# Building a Minibinder Against the Sigma Factor SigR

The surface in question is a helical face of SigR, an ECF RNA polymerase sigma factor from *Urbifossiella limnaea*. It mixes arginines with greasy side chains, and a 65-residue helical minibinder lies across it. Sigma factors guide RNA polymerase to its promoters. Structures and outcomes here are all computed, not measured, so read each effect as likely but unverified.

Target, SigR: MAGHSPEPPLRDRLERHRPGLLRVARLSLFERARARLDPEDLVQQTFEEVLFRPERLAGMSDERLHAYLVAAVRNNTRDENRRESGEVPLDLCEESSQKLLDRLGGDLTTPSMRAMRAEQFARLADAIAVLPDAQRVAVVLRFIDGLRVADIAARMNKNANAVSQLLHRALTALRGMLEDPNA

Starting binder: MSERMQELINILANIANGDDSNFDEAVELYREYKDDPEFKQVLYDIFLEEELEEIYEKFDKAVAQ

The predicted pose of the binder on its target:
């Protein structure tokens, strides 16, 4: 690789990253926020913001552009999640998502499941998004953000027993939704 | 889960948060439930791995005495 070639138009470069950004948005955007702005619209909104000030991206490699866009999508999901709830928006990351998947058990060692890490994260995001709101908030605060049960209880205005029950029910439901018989 | 198991879970959550005030009561309840598969699953669902390690270390040692 010669190290320099004509840059494609910025809009075309952004489009190459869309599938990965959709996966990030699906992991990050809560069910309530999806009623106002689905992941596809959120990613498009992020592209519009970037195209408004394209000089910020001048000279970026594709790797650096990807990291920038991921951060922008995460910031926008956080803002959207915050708009209609008293809950702190959560920033999902690969490490926390993987730890939660590991916790849910099941046979995640199949070659198709390991080879499709992004698909596993998308399935997790979809499962979390369909949980009842209280269960989803508890799961994300506990296992994505790592808050202690007592801090979750205070934030949700519930007692520790109620939070413990929400977590148990939520993980039971997630296990049921993410069960993947080998195909 | 039973009311007694819920009481134990609540005390364990407080201990994981640095509040040991009900430790002796928790030891007695833990002895009752430590081999119950439902209890083990509930702990795994509620507590982070680092918290579980601390709970098991403290309480398995206490019950053995």
């Amino acid at each position: 690789m010669a190290g320099h070639s004509p840059e494609p138009p910025l809009r075309d470069r952004l489009e190459r990253h869309r599938p990965g950004l959709l996966r990030v948005a699906r992991l990050s955007l809560f069910e309530r926020a999806r009623a106002r702005l689905d992941p596809e619209d959120l990613v498009q909104q992020t592209f519009e913001e970037v195209l408004f000030r394209p000089e910020r991206l001048a000279g970026m490699s594709d790797e650096r552009l990807h990291a920038y866009l991921v951060a922008a999508v995460r910031n926008n999901t956080r803002d959207e999640n915050r708009r209609e709830s008293g809950e702190v928006p959560l920033d999902l990351c690969e490490e926390s998502s993987q730890k939660l998947l590991d916790r849910l058990g099941g046979d995640l060692t199949t070659p198709s499941m390991r080879a499709m890490r992004a698909e596993q994260f998308a399935r997790l995001a979809d499962a979390i998004a369909v949980l009842p709101d209280a269960q989803r908030v508890a799961v994300v605060l506990r296992f994505i953000d790592g808050l202690r049960v007592a801090d979750i209880a205070a934030r949700m205005n519930k007692n520790a027993n109620a939070v413990s029950q929400l977590l148990h029910r939520a993980l039971t439901a997630l296990r049921g939704m993410l069960e993947d018989p080998n195909a | 889960m039973s009311e007694r198991m819920q009481e134990l879970i609540n005390i364990l959550a407080n201990i994981a948060n640095g509040d040991d005030s009900n430790f002796d009561e928790a030891v007695e309840l833990y002895r009752e439930y430590k081999d119950d598969p439902e209890f083990k699953q509930v702990l795994y669902d509620i507590f982070l791995e680092e918290e579980l390690e601390e709970i098991y270390e403290k309480f398995d040692k206490a019950v053995a005495q």

On the target, R103, R142, R148 and R175 supply positive charge, while L104, F143, L167 and L171 are hydrophobic. The starting binder reaches this face with helix 1 (A13, A16, N17), the end of helix 3 (V42 to I46), the loop after it (F47, L48) and helix 4 (E51). In the model, binder E51 forms salt bridges with target R142 and R148. This design is the first template.

## The end of helix 3 and its loop

The first design carries I46H and F47Q. In the template, I46 packs against target S164 and its backbone hydrogen-bonds to R142; the backbone of F47 hydrogen-bonds to R103. Together, I46H and F47Q likely disfavor complex formation strongly, and the template stays. The model finds no dependable placement for either new residue. Both mutations replace a hydrophobic side chain with a polar one, which may weaken the packing here.

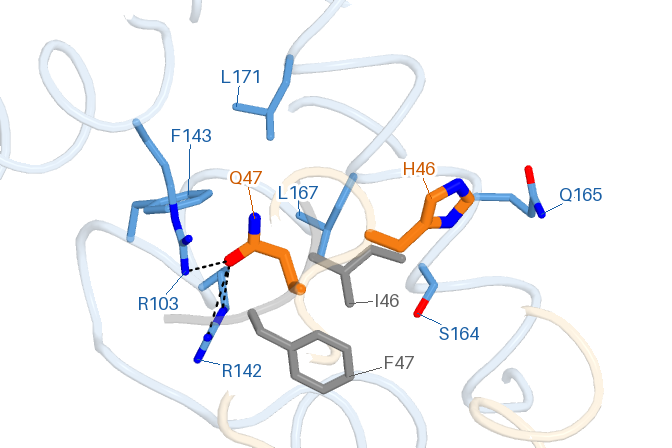
Close-up of I46H and F47Q, with the old side chains in gray, the new ones in orange and target residues, including R103, R142 and S164, in blue. The close-ups each come from a single predicted structure, whose polar contacts are dashed; only those that persist from model to model count as bonds in the text.

The next design pairs D45Q with F47I. D45 hydrogen-bonds to target H168, packs on H168 and L171, and forms a salt bridge with R175; F47 contributes its backbone bond to R103. Note on D45Q, F47I: binding is predicted to go down, by a wide margin, so the template is kept. Neither new residue settles into a reliable position. Glutamine has no charge with which to replace the salt bridge to R175, a plausible part of the loss.

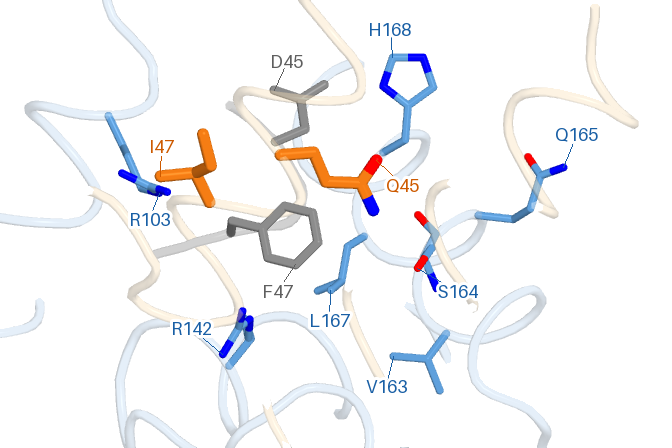
Close-up of D45Q and F47I laid onto the earlier design's pose, with target residues R103, R142, H168 and others.

A16G and D45E come together next. A16 offers a backbone hydrogen bond to target R148, and D45 has the H168, L171 and R175 contacts just described. Against the target, A16G with D45E makes for a much worse binder, by prediction, and the template is unchanged. The interface is not resolved with any certainty. Glutamate keeps the negative charge but is longer, so size may matter at 45; glycine's flexibility in helix 1 could equally be to blame.

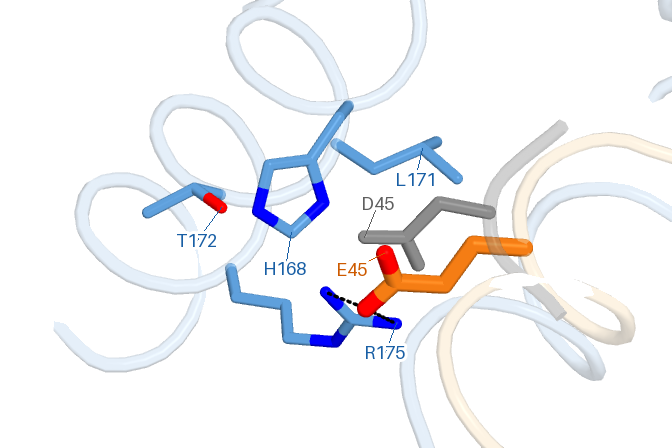
Close-up of D45E, with target residues H168, L171, T172 and R175.

Another design combines D45F and L48N. D45 is again the residue bound to H168 and R175, while L48 packs on target R142, F143 and G146. Summary line: D45F, L48N and binding to the target. Predicted direction: upward. This design becomes the template.

The binder shifts in the model. F45 now packs among target L104, V139, F143, L167, L171 and L174, and its backbone bonds to R142. The N48 side chain hydrogen-bonds to the backbone of G146 and packs on R148. Elsewhere, M1 gains packing on H168, A13 on A160, and Q41 a hydrogen bond to R175, while Y44 loses its packing on R103 and E51 its salt bridge with R142. A large aromatic ring among hydrophobic residues probably helps, though the two mutations are not separated.

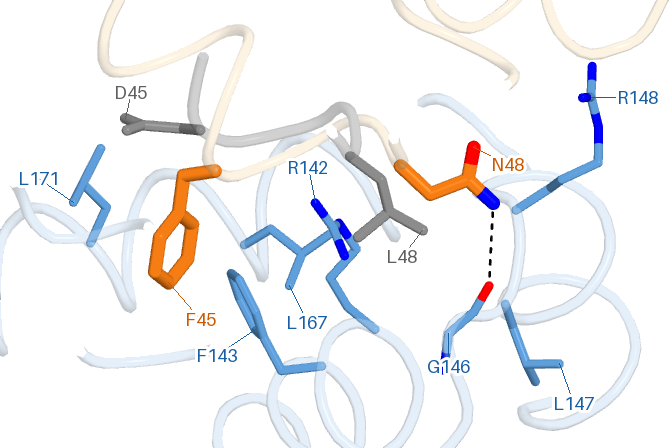
Close-up of D45F and L48N, with target residues R142, F143, G146, R148, L167 and L171 among those drawn.

## Around R148, H168 and R175

A16E and V42T are made in this new template, where the backbone of A16 bonds to target R148 and V42 packs on H168. The pair likely leaves complex formation about where it was, and the template stays. E16 keeps the backbone bond and adds a salt bridge with R148; T42 packs on L171 instead of H168. The added charge pairing may be offset by the changed packing at 42.

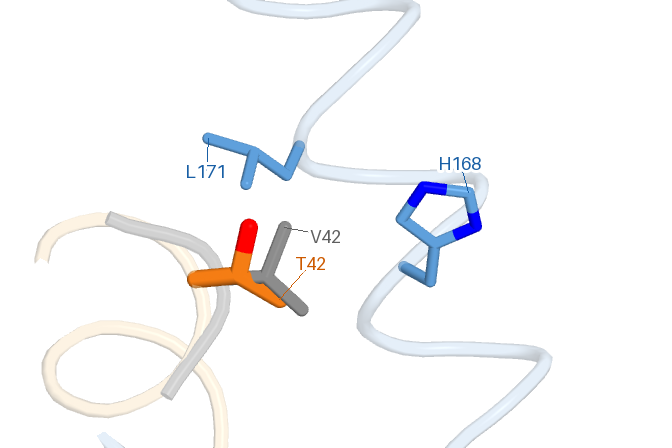
Close-up of V42T, with target residues H168 and L171.

The following design has A16V and N48D. A16 again holds R148 through its backbone, and the N48 side chain bonds to the backbone of G146 while packing on R148. Note on A16V, N48D: binding is expected to go down sharply, and the template is retained. V16 has only a faint contact with R148, and D48 only faint ones with R142 and R148. Y44 and F45 gain packing on R103, but both lose their backbone bonds to R142, and F45 leaves V139. Exchanging a neutral amide for a charged acid may cost the bond to G146, though A16V could share the blame.

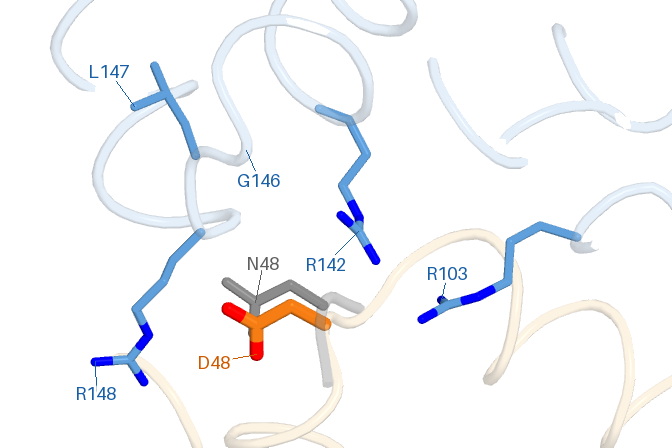
Close-up of N48D, with target residues R103, R142, G146, L147 and R148.

M1I and E38L sit at the binder's first residue and early in helix 3. M1 packs on target H168; E38 lies near R175 with little real contact. Against the target, M1I with E38L makes for what the model expects to be a far worse binder, so the template is kept. No trustworthy arrangement emerges for either residue. E38L removes a negative charge near an arginine, which may contribute, but the contacts don't say which mutation matters.

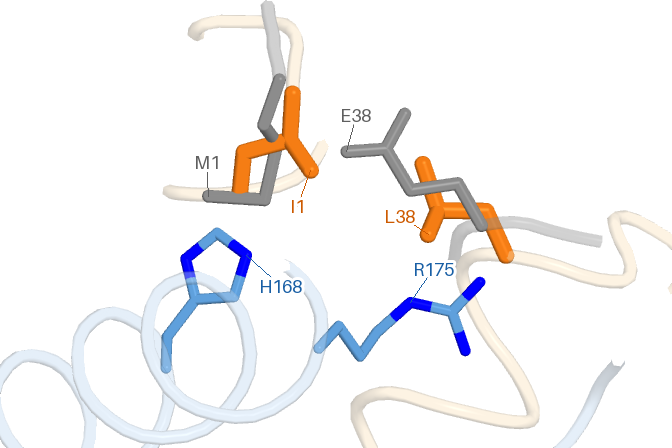
Close-up of M1I and E38L, with target residues H168 and R175.

## The hydrophobic side of helix 3

I46A is made alone. I46 packs on target S164 and L167, and its backbone bonds to R142. Summary line: I46A and binding to the target. Predicted direction: downward, and steeply. The template remains. A46 has no well-defined contacts in the model. Alanine is also hydrophobic but much smaller, so the likely loss is the bulk that fills the space beside L167.

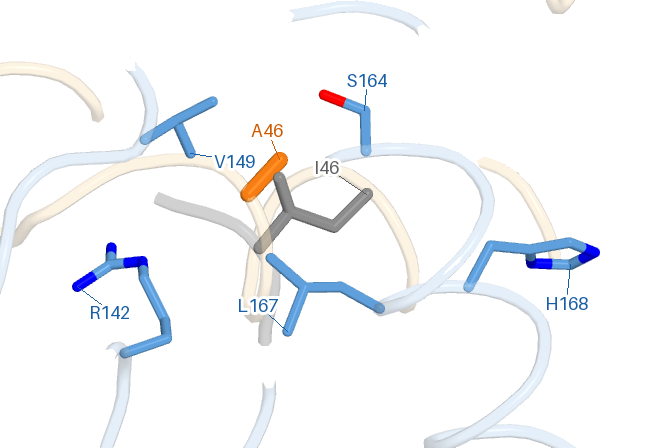
Close-up of I46A, with target residues R142, V149, S164, L167 and H168.

N14D and F45D are tried together. N14 only grazes target A160 and N161, whereas F45 sits in the hydrophobic cluster from L104 to L174 and bonds to R142 through its backbone. The pair likely disfavors complex formation severely, leaving the template in place. The modelled interface loses its definition. In this pose, a small charged residue at 45 would be a poor substitute for an aromatic ring among leucines, though N14D may also contribute.

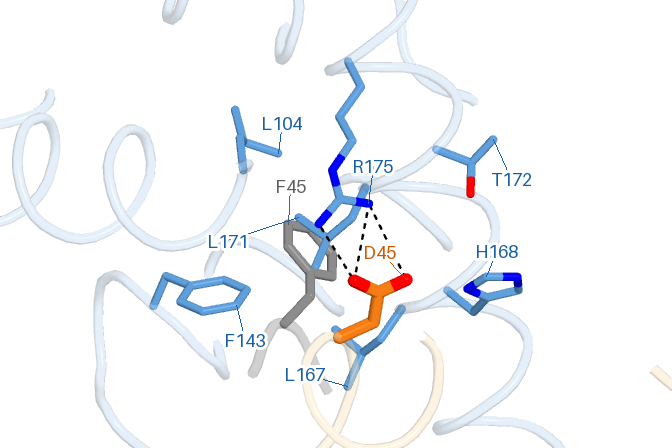
Close-up of F45D, with target residues L104, F143, L167, H168, L171, T172 and R175.

## Helix 1 against A160 and N161

A13F and Q41R come next. A13 packs on target A160, and Q41 packs on and hydrogen-bonds to R175. Note on A13F, Q41R: binding is predicted to go down heavily, and the template stands. Neither side chain finds a convincing place. Arginine at 41 would put positive charge beside R175, and phenylalanine may be too bulky beside A160; the pair can't tell us which dominates.

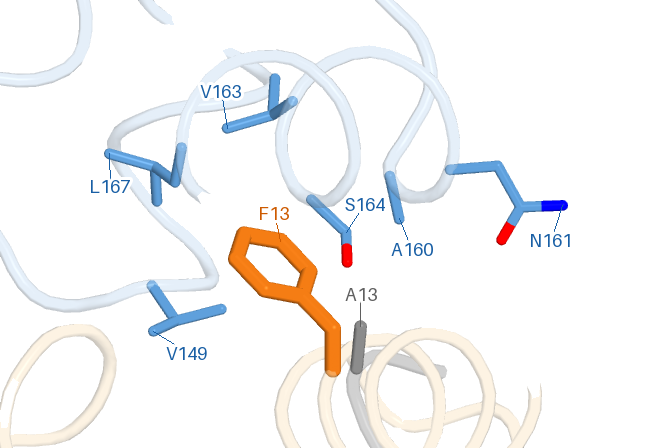
Close-up of A13F, with target residues including V149, A160, N161 and S164.

A13V is a single mutation at the same position, where A13 packs on A160. Against the target, A13V makes for a better binder, by prediction, and it becomes the template. V13 packs on the same residue, A160. The modest extra hydrophobic bulk probably fills the contact a little better.

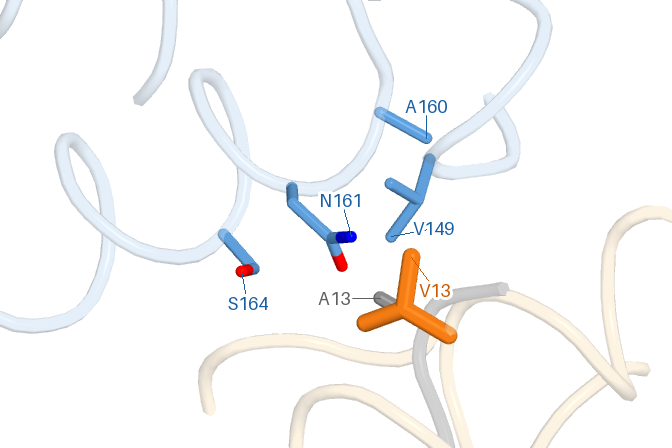
Close-up of A13V, with target residues V149, A160, N161 and S164.

N14D is now made on its own, next to V13. N14 has only a light contact with target N161. Summary line: N14D and binding to the target. Predicted direction: downward, though less drastically than in many of the pairs. The template is kept. D14 has the same light contact with N161, so the contacts don't explain the drop.

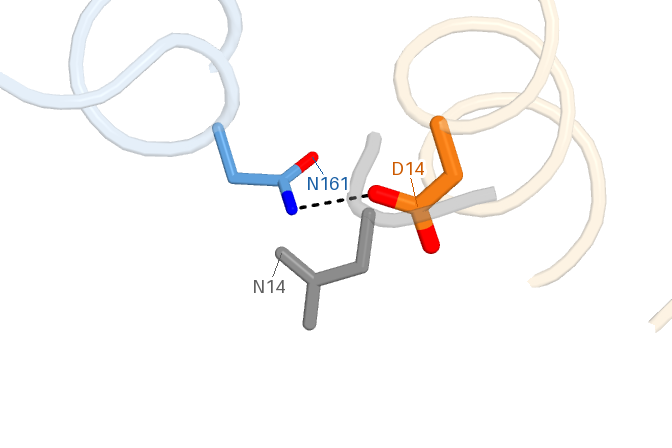
Close-up of N14D, with target residue N161.

## Helix 4 and the arginines

F45Y and E54D are paired. F45 packs in its hydrophobic cluster, now including A170, and E54 forms a salt bridge with target R148. Together they likely disfavor complex formation by a large margin, so the template stays. The model offers no secure pose. Tyrosine adds a polar hydroxyl in a greasy setting and aspartate is shorter than glutamate; either could hurt.

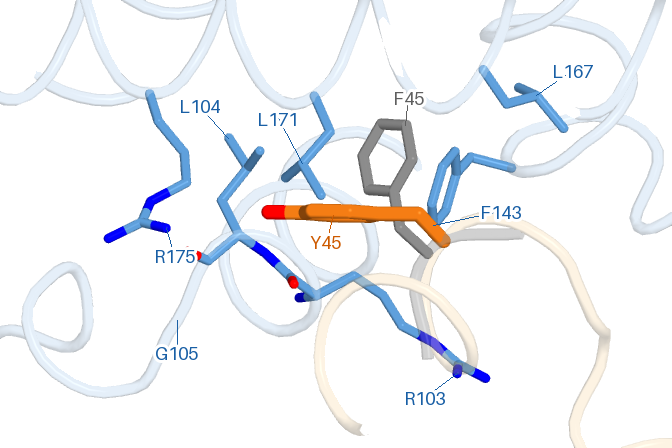
Close-up of F45Y laid onto the earlier design's pose, with target residues including L104, F143, L167, L171 and R175.

E51D stands alone. E51 packs on target R148, and its side chain hydrogen-bonds to the backbone of V149. Note on E51D: binding is predicted to go down a great deal, and the template is retained. D51 forms a salt bridge with R148 but loses the bond to V149. Around it, F47 loses packing on V149, N48 loses packing on R148, and E50 loses its salt bridge with R148. The charge is unchanged, so the shorter side chain is the likely problem.

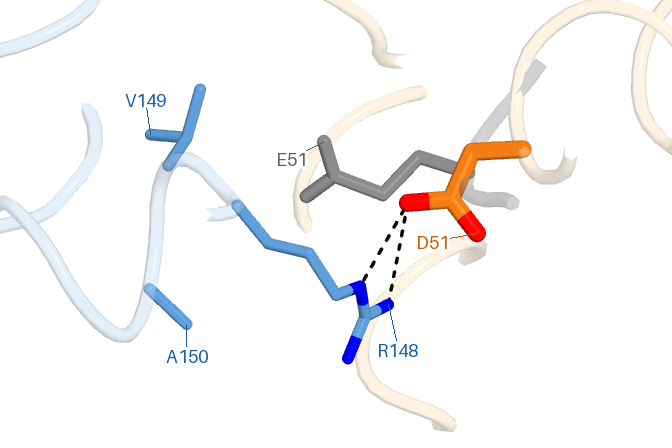
Close-up of E51D, with target residues R148, V149 and A150.

Q6E and Y44E are made together. Q6 has no steady contact with the target, while the backbone of Y44 bonds to R103 and R142. Against the target, Q6E with Y44E makes for a better binder, by prediction, and this design becomes the template. E6 lightly meets Q165. E44 packs on R103 and keeps the backbone bond to R142. N14 gains a hydrogen bond to N161, while A16 loses its backbone bond to R148. Negative charge beside R103 is a reasonable explanation, but the share owed to each mutation is unknown.

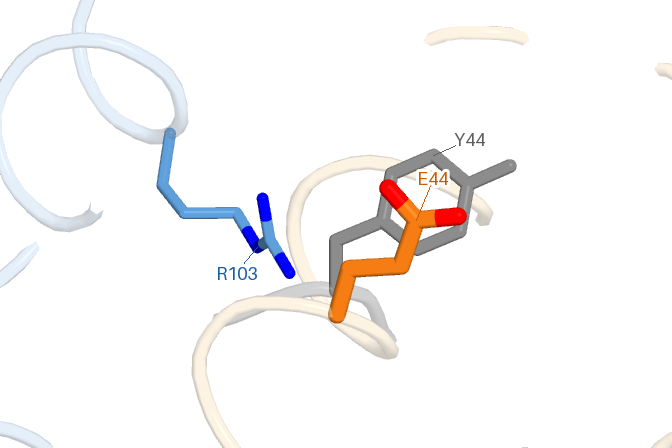
Close-up of Y44E, with target residue R103.

## The assembled interface

The best design overall is this last template, which carries Q6E, A13V, Y44E, D45F and L48N. It is predicted to bind far better than the starting binder, and its interface is modelled with confidence.

Final binder: MSERMEELINILVNIANGDDSNFDEAVELYREYKDDPEFKQVLEFIFNEEELEEIYEKFDKAVAQ

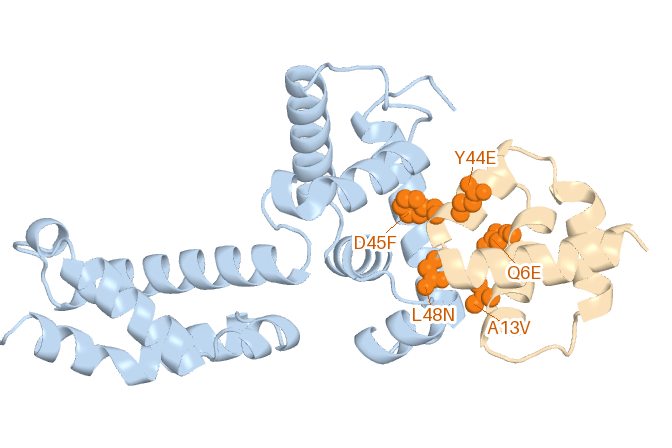
The whole final complex, with the target in pale blue, the binder in pale orange and the side chains that differ from the start as orange spheres.

## What this target wants from a binder

The predictions favor a hydrophobic core at the end of helix 3. Position 46 needs the bulk of isoleucine, since alanine alone is costly. Position 45 appears to want phenylalanine among L104, F143, L167 and L171, though every change there came with a partner. F47 is best left alone, with the same caveat.

Around that core, acids suit the arginines when their length and position fit. E51 is the clearest case: shortening it to aspartate is harmful even though the charge remains. E50 and E54 pair with R148, E49 with K99, and E44 lies against R103. Asparagine at 48 looks useful for reaching the backbone of G146.

On helix 1, position 13 favors valine over alanine, while phenylalanine fared badly in a pair. N14 should stay neutral, as aspartate alone is predicted to weaken binding. Avoid, then, trimming I46 or E51, and be wary of polar or charged groups at 45 and of added positive charge near R175. The evidence on positions 1, 16, 38, 42 and 54 comes only from pairs, so their individual roles remain open.